# Replacements in a nanobody against a bacterial DUF3795 domain-containing protein

The starting design was a nanobody (VHH) of 119 residues, and modelling gave it no dependable position on its target, a bacterial DUF3795 domain-containing protein. All structures and binding effects here were computed from modelled interfaces, and none was measured.

Target sequence, possibly a single domain of the protein: MEFKYDAYCGLYCGACGVLIANERDKLEELAKAWKVEPEKLECHGCKSETSSSFCVSCNIRSCAESKDIDFCFQCEQFPCTRLVEFKNDKYTHHSIILRNLAFIRDKGVGEWLEEQRIRWSCPSCGERFSWYDEICKKCGRKLHNCVNDLKTVQHFEKTEGEPQ

Starting design: EVQLLESGGGLVQPGGSLRLSCAASGRVTRINYGAWFRQAPGKERELVSEIKNDGSTKYADSVKGRFTISRDNSKNTLYLQMNSLKPEDTAVYYCNAAVVSYGYELDYWGQGTLVTVSS

The two are predicted to dock like this:
């Protein structure tokens, strides 16, 4: 079963710490740290046949699947209340999804996936990192993570009028 | 494993003050989102205050101007400063936080601390 990194909502699953743990055979370590069964952390991506217990009941995923669309920007209601609430919820890595969806719409998913692969690789050594990593675990370089992205998104929306 | 441990509750007279603390223990990198909820007997749990990743805050109308939420990531602790306490503030107060541990962000709840405001 291959890993899939694009999501209906515009998240890049390749930067998800749970998915990275799956790829690196680190599920047992993570499960122990979180006191959950390792099976609940099995994940090959939002669009794969295997997704974690955090994603299996996602109402954005089920909505997109019911409409047989690949991305939320293809829906006539885009951007819907559900998607905007998700973008603005407590989890920082959701904040960029509308910009990601715009990129995918304008440039295609293939170009976006390559851009995201580079974006979530350490610029000094190429080591892959996840949404909340602050320091590259391989070379120690300070990373530009999703918390840094949040500040950029908020500034842009306040000064440039980017659609919500 | 990450645990949230509340402290600072107790009995206080109307007009008094208390400071609640919520310490995140275990391997904690940072607290990104924090919130305090409360539940009075016979009522639903309600949001009292939250502090988001960017530092912005929100307060229930009933506590605005009296309560202040803060976060100290050097101590991995959330605080709720409660001033000008009223009998209506009597409740069990619960800490809620999105905590980064092992490079992942997960949602945690404390077990609660009782605040009683009475003469």
């Amino acid at each position: 079963m291959e890993f899939k990194y694009d999501a209906y909502c515009g998240l890049y699953c390749g930067a998800c710490g749970v998915l990275i743990a799956n790829e690196r055979d680190k599920l047992e370590e993570l499960a122990k740290a979180w006191k959950v069964e390792p099976e609940k952390l099995e994940c090959h991506g939002c669009k794969s046949e295997t997704s974690s217990s955090f994603c299996v009941s996602c109402n954005i995923r089920s909505c997109a699947e019911s409409k047989d669309i690949d991305f939320c920007f293809q829906c006539e209601q885009f951007p819907c209340t559900r998607l905007v609430e998700f973008k603005n919820d407590k989890y920082t890595h959701h904040s960029i999804i509308l910009r990601n969806l715009a990129f995918i719409r304008d440039k295609g998913v293939g170009e976006w996936l390559e851009e995201q692969r580079i974006r979530w690789s350490c610029p000094s050594c190429g080591e892959r990192f996840s949404w909340y990593d602050e320091i590259c675990k391989k070379c120690g370089r300070k990373l530009h993570n999703c918390v840094n992205d949040l500040k950029t998104v908020q500034h842009f929306e306040k000064t440039e009028g980017e659609p919500q | 494993e990450v645990q949230l441990l509340e402290s600072g509750g107790g009995l206080v007279q109307p007009g008094g003050s208390l400071r609640l603390s919520c310490a995140a223990s275990g391997r904690v990198t940072r607290i990104n989102y924090g919130a305090w909820f409360r539940q009075a007997p016979g009522k639903e749990r309600e949001l009292v205050s939250e502090i988001k990743n960017d530092g912005s805050t929100k307060y229930a109308d009933s506590v605005k101007g009296r309560f202040t939420i803060s976060r100290d990531n050097s101590k991995n602790t959330l605080y709720l400063q409660m001033n000008s306490l009223k009998p209506e503030d009597t409740a069990v107060y619960y800490c809620n936080a999105a905590v980064v541990s092992y490079g992942y962000e997960l949602d945690y709840w404390g077990q609660g601390t009782l605040v009683t405001v009475s003469s």

Residues are numbered sequentially along each chain, without an antibody numbering scheme. Each design was built from and compared with the incumbent, the best design up to that point.

## Design 1: Tyr33→Trp/Val100→Leu

Two binder side chains were enlarged, Tyr33 in CDR1 and Val100 in CDR3. Neither had assignable contacts in the starting design. The short version for Tyr33→Trp/Val100→Leu was that predicted binding was worse. The variant also failed to settle on the target, so the loss could not be traced to either replacement.

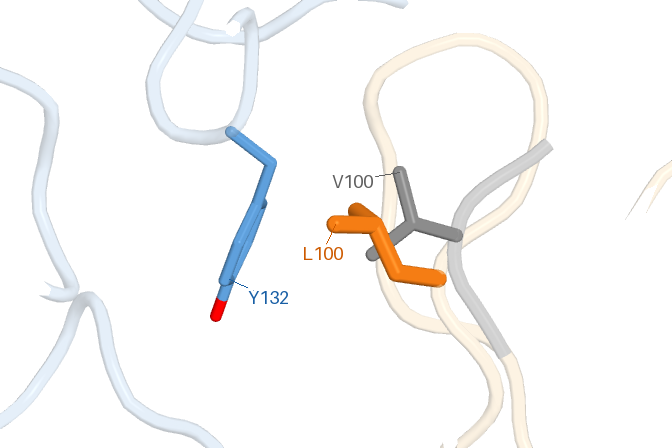
Val100→Leu near target Tyr132, with the old side chain in gray, the new one in orange and target residues in blue. The close-ups each come from a single predicted structure, whose polar contacts are dashed; the text follows the consensus of the predictions, so the two can differ.

## Design 2: Val100→Trp

Binder Val100, with no known partner, was replaced alone by a large aromatic residue. The predicted effect on binding, judged against the incumbent, was a reduction. No reliable pose emerged. Both designs that enlarged this position had lost ground, a tentative sign that extra bulk did not suit it.

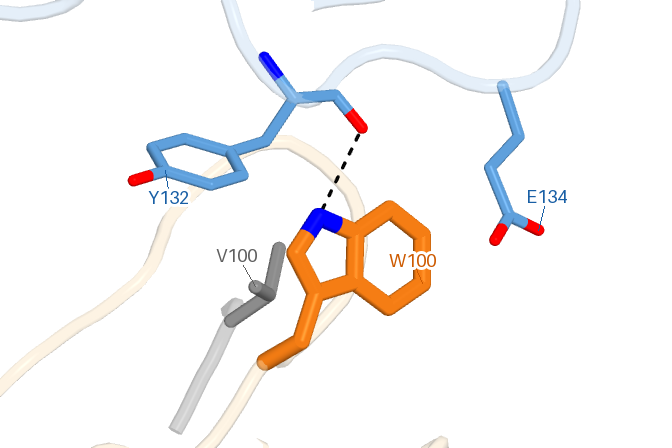
Val100→Trp with target Tyr132 and Glu134.

## Design 3: Asp107→Glu

This CDR3 replacement kept the negative charge of binder Asp107, whose contacts were undefined, and lengthened its side chain by one carbon. The variant was expected to bind less tightly than the incumbent. Its placement remained uncertain, leaving no contacts to explain the result.

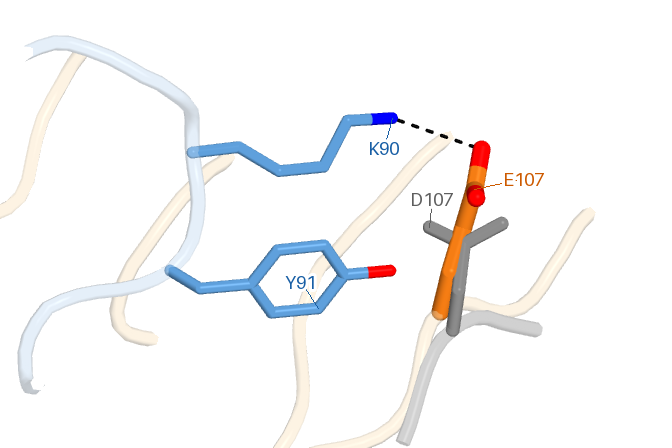
Asp107→Glu with target Lys90 and Tyr91.

## Design 4: Ser101→Gly/Tyr108→Val

Binder Ser101 and Tyr108, both in CDR3 and without established partners, gave way to smaller residues lacking hydroxyl groups. With these swapped in, the nanobody ended up a weaker predicted binder. It still had no settled pose. Glycine may have made the loop more flexible, but the two effects could not be separated.

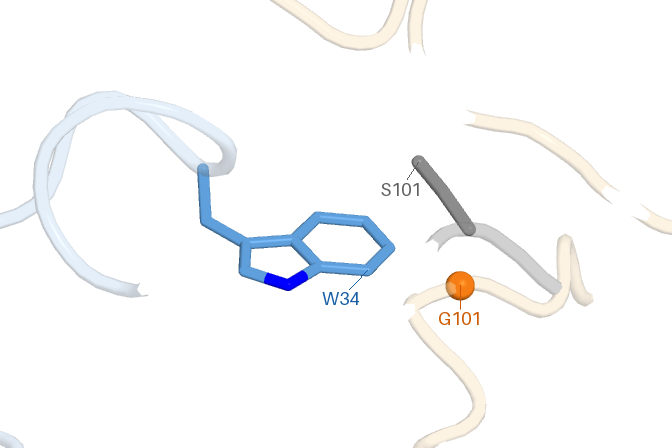
Ser101→Gly with target Trp34.

## Design 5: Asp107→Trp

Here the charge of the still unplaced binder Asp107 was exchanged for a bulky indole ring. The modelled hold on the target became looser. No trustworthy interface formed from which to read a cause.

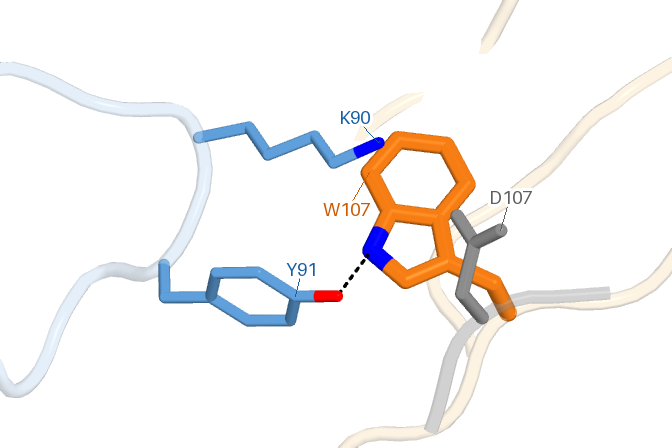
Asp107→Trp beside target Lys90 and Tyr91.

## Design 6: Asp107→Leu

Leucine gave binder position 107 roughly the shape of aspartate without its charge; the aspartate still had no defined contacts. In short, Asp107→Leu was predicted to bind worse. The pose stayed unresolved, and the starting design remained the incumbent. Acidic, aromatic and aliphatic replacements here had all failed to anchor it.

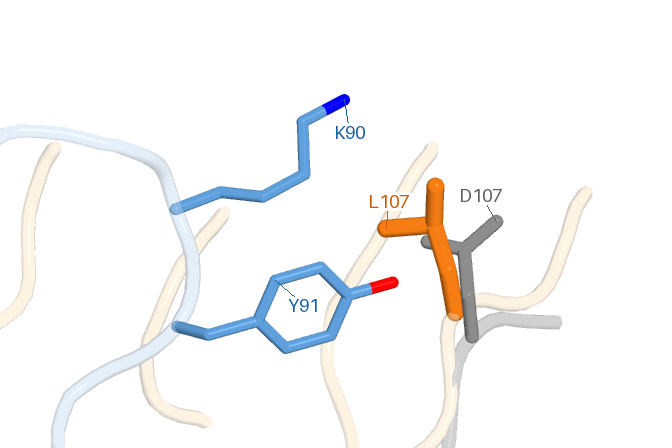
Asp107→Leu beside target Lys90 and Tyr91.

## Design 7: Tyr102→Met/Tyr104→Gly

Two CDR3 tyrosines of the binder, neither with assignable contacts, became a flexible methionine and a glycine. The computed effect on binding was an improvement, and this design became the incumbent.

For the first time the nanobody took up a well-defined position. Binder Met102 lay against target Glu29, Leu30 and Ala33, a helical surface that suits a pliable hydrophobic side chain. Binder Gly104 just grazed target Trp34 and Tyr132. Removing a ring may have let the loop approach more closely, although neither replacement could be credited alone.

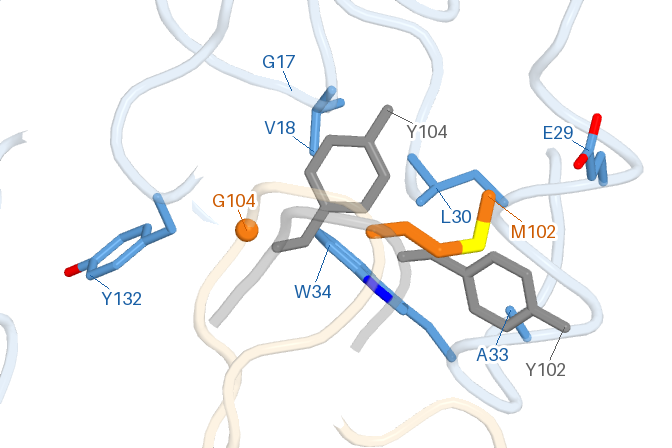
Tyr102→Met and Tyr104→Gly among target residues including Glu29, Leu30, Ala33, Trp34 and Tyr132.

## Design 8: Gly104→Arg

Binder Gly104, in only light contact with target Trp34 and Tyr132, received a long, positively charged side chain. The variant was predicted to bind far less tightly than the incumbent. The defined pose disappeared. Since designs with tyrosine here had also lacked one, the position probably had little room for a large side chain, or needed a backbone conformation that glycine adopts easily.

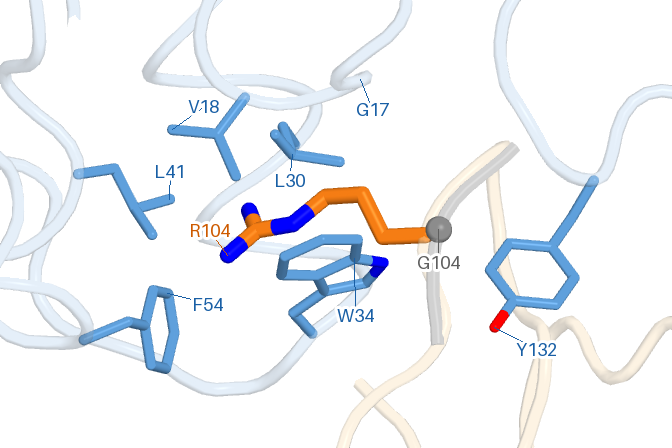
Gly104→Arg laid onto the earlier design's pose, with target residues including Val18, Leu30, Trp34, Phe54 and Tyr132.

## Design 9: Gly103→Met/Asp107→Gln

In the incumbent, the backbone of binder Gly103 hydrogen-bonded to target Ser130, while binder Asp107 rested against target Lys90 and formed a salt bridge with it. Swapping in methionine and glutamine left a much weaker predicted binder, which could no longer be placed reliably. Methionine may have crowded the loop, and neutral glutamine could not keep the salt bridge. Either or both could have contributed.

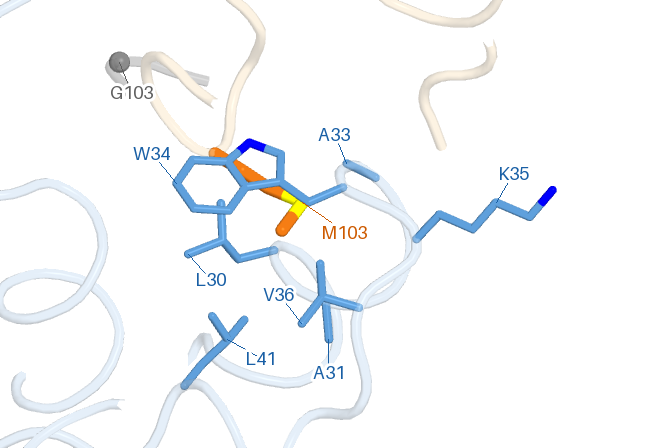
Gly103→Met laid onto the earlier design's pose, with target residues including Leu30, Ala33, Trp34 and Lys35.

## Design 10: Asp54→Trp

Binder Asp54, in CDR2, had no persistent contact with the target. With tryptophan in its place, the modelled hold became far tighter, and the replacement was carried forward.

Binder Trp54 packed against target Asn88, Leu150 and His155. Its broad ring could span polar and hydrophobic neighbours, probably providing a second anchor outside CDR3.

The rest of the interface shifted too. Binder Glu1 gained a salt bridge to target Lys35, and binder Thr29 and Arg30 met target Glu134 and Val147, respectively. Three hydrogen bonds were lost, from binder Val2, Gly103 and Tyr108 to target Ala33, Ser130 and Trp34, in that order. The new contacts apparently outweighed them.

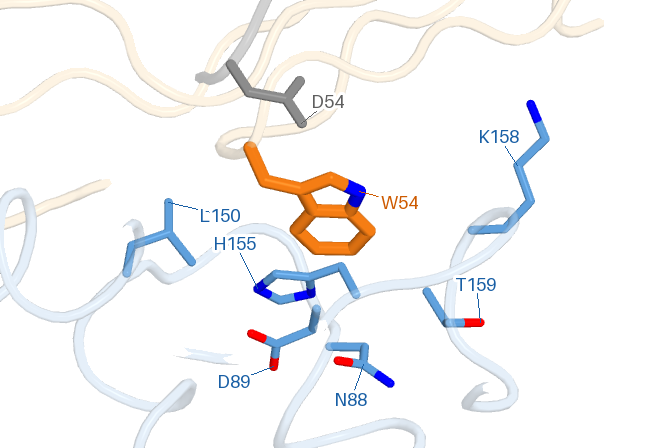
Asp54→Trp among target residues including Asn88, Leu150 and His155.

## Design 11: Ser101→Val/Asp107→Val

Two polar CDR3 residues became valines. Binder Ser101 had made a backbone hydrogen bond to target Trp34, and binder Asp107 still had its packing and salt bridge with target Lys90. The short version for this pair was better predicted binding, and it became the incumbent.

Binder Val101 packed on target Trp34, and the backbone hydrogen bond to that residue now came from binder Met102. Binder Val107 lay against target Lys90 and Tyr91. Binder Asn53 lost contact with target Leu150, as did binder Met102 with target Ala33.

Compact hydrophobic groups against aromatic rings and the lysine's carbon chain plausibly repaid the lost salt bridge, though each valine's share was unknown. Leucine at 107 had not helped earlier, but it differed in shape and was tried in a binder with no stable pose.

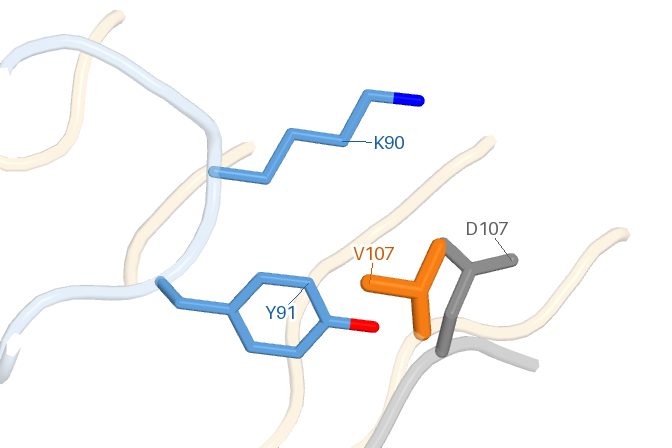
Asp107→Val with target Lys90 and Tyr91.

## Design 12: Arg30→Gly/Val107→Ile

Binder Arg30, in CDR1, had touched target Val147, and binder Val107 had touched target Lys90 and Tyr91. The predicted effect of replacing them with glycine and isoleucine was about neutral, so the incumbent stayed.

Binder Ile107 kept both of valine's partners, while Gly30 made no lasting contact. The arginine's contact may have been dispensable, unless a gain from isoleucine masked its loss.

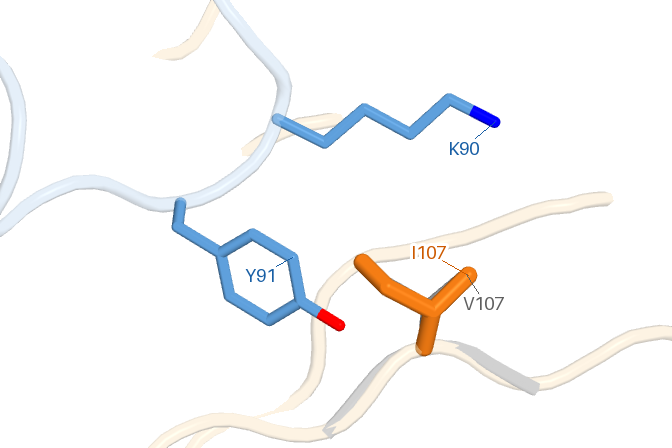
Val107→Ile with target Lys90 and Tyr91.

## Design 13: Trp54→Asp/Met102→Phe

Binder Trp54, which covered target Asn88, Leu150 and His155, reverted to aspartate. Binder Met102, which packed on target Glu29 and Leu30 and bonded through its backbone to target Trp34, became phenylalanine. This variant was expected to bind far less tightly than the incumbent.

Binder Asp54 only brushed target Leu150 and Gln154, whereas Phe102 kept methionine's contacts and added target Ala33. Binder Asn53 lost its hydrogen bond to the target Lys90 backbone, and binder Val101 its packing on target Trp34. The contacts pointed toward the missing tryptophan, but this pair alone could not establish that.

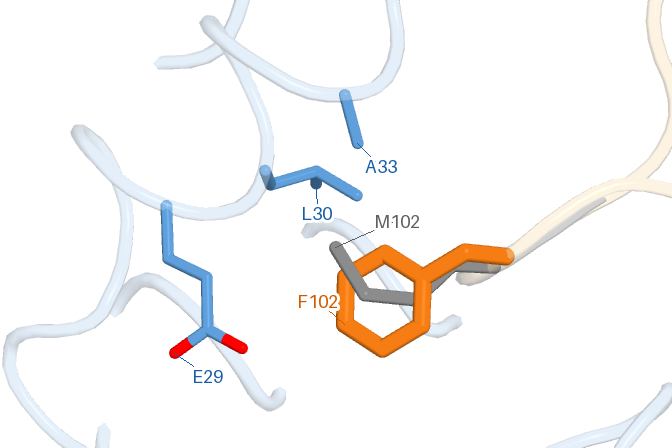
Met102→Phe with target Glu29, Leu30 and Ala33.

## Design 14: Glu105→Val

Binder Glu105, in CDR3, packed against target Tyr91 and Tyr132 and hydrogen-bonded to Tyr132 and to Thr92, including the threonine's backbone. With valine swapped in, the design ended up a weaker predicted binder.

Binder Val105 still touched both tyrosines but made none of the hydrogen bonds. Binder Asn53 gained packing on target Lys90 and a hydrogen bond to the target Asp89 backbone, evidently too little to compensate. The glutamate's carboxylate probably satisfied polar groups that a hydrocarbon could only cover.

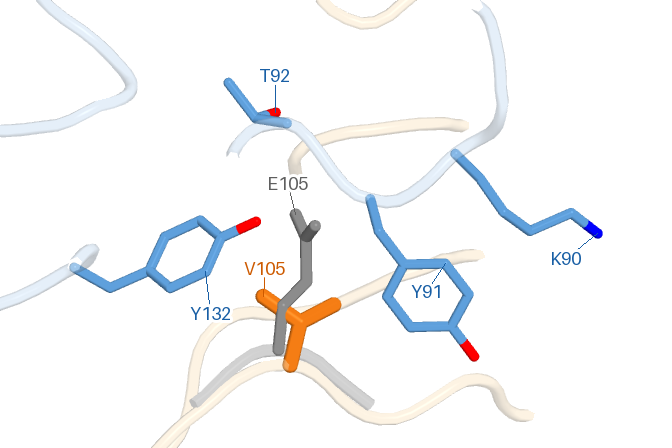
Glu105→Val with target Lys90, Tyr91, Thr92 and Tyr132.

## Design 15: Trp54→Val

Valine kept binder position 54 hydrophobic but removed the ring that had contacted target Asn88, Leu150 and His155. The computed hold on the target became far looser.

Binder Val54 reached target Leu150 and Gln154 but neither Asn88 nor His155. Binder Asn53 picked up target Leu150 and lost its hydrogen bond to the target Lys90 backbone. With both aspartate and valine faring poorly, the site seemed to need tryptophan's breadth as well as its hydrophobicity.

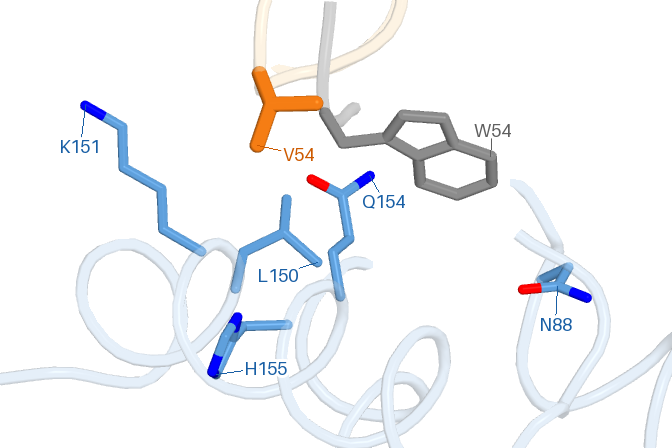
Trp54→Val with target residues including Asn88, Leu150, Gln154 and His155.

## Design 16: Glu105→Phe

An aromatic ring replaced binder Glu105, which had lain against target Tyr91 and Tyr132 and hydrogen-bonded to Thr92 and Tyr132. In short, Glu105→Phe was predicted to bind far worse. No dependable pose remained. Like valine, phenylalanine could not supply the hydrogen bonds, and its greater bulk may explain the larger loss.

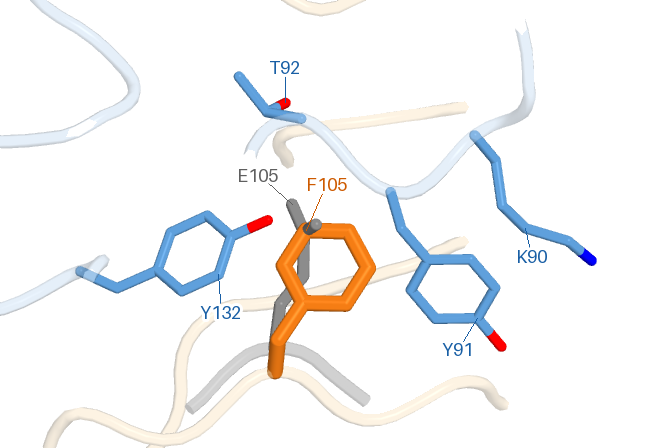
Glu105→Phe with target Lys90, Tyr91, Thr92 and Tyr132.

## Design 17: Met102→Phe

Binder Met102, with its packing on target Glu29 and Leu30 and its backbone hydrogen bond to target Trp34, was now replaced alone. Judged against the incumbent, the predicted effect on binding was roughly neutral, and methionine was retained.

Binder Phe102 preserved those contacts and added target Ala33 without evident benefit, so the helical surface seemed to accept either hydrophobic residue. This also indicated that Trp54→Asp had driven the large loss in design 13.

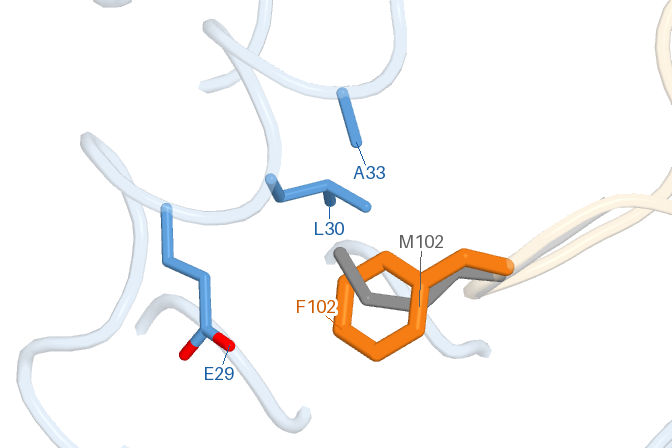
Met102→Phe alone, beside target Glu29, Leu30 and Ala33.

## The final design

The best overall was design 11, carrying Asp54→Trp/Ser101→Val/Tyr102→Met/Tyr104→Gly/Asp107→Val. It had a confidently modelled interface and was predicted to bind far better than the starting design.

Final sequence: EVQLLESGGGLVQPGGSLRLSCAASGRVTRINYGAWFRQAPGKERELVSEIKNWGSTKYADSVKGRFTISRDNSKNTLYLQMNSLKPEDTAVYYCNAAVVVMGGELVYWGQGTLVTVSS

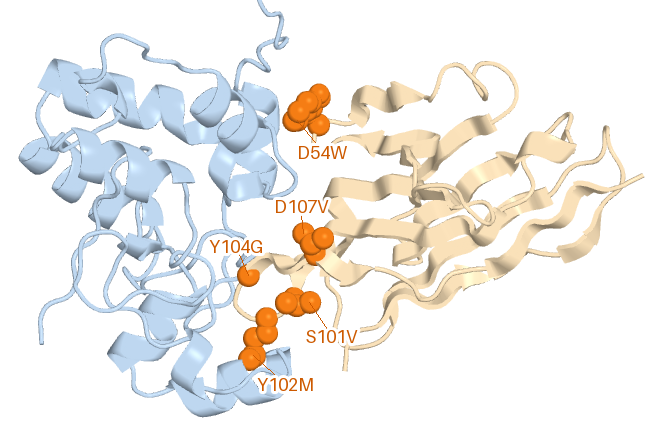
The whole final complex, with the target in pale blue, the binder in pale orange and the side chains that differ from the start as orange spheres.

## What this target wants from a binder

The predictions favored a broad aromatic side chain at binder position 54, with tryptophan spanning target Asn88, Leu150 and His155. They also favored glutamate at binder position 105, hydrogen-bonded to target Thr92 and Tyr132, and glycine at 104. Single replacements supported all three.

Around these, the preferred CDR3 was hydrophobic, with methionine or phenylalanine at 102 against the target's Glu29–Leu30 helix. Valine at 101 met target Trp34, and valine or perhaps isoleucine at 107 met target Lys90 and Tyr91, although these were only tested in pairs. Untested contacts completed the model, including binder Leu106 on target Trp34 and Phe54, and hydrogen bonds from binder Asn32, Asn53 and Asn96 to target Lys90 or Thr92.

The predictions disfavored small side chains at binder position 54, hydrophobic ones at 105 and a large one at 104. Weaker evidence argued against extra bulk at 100 and 103.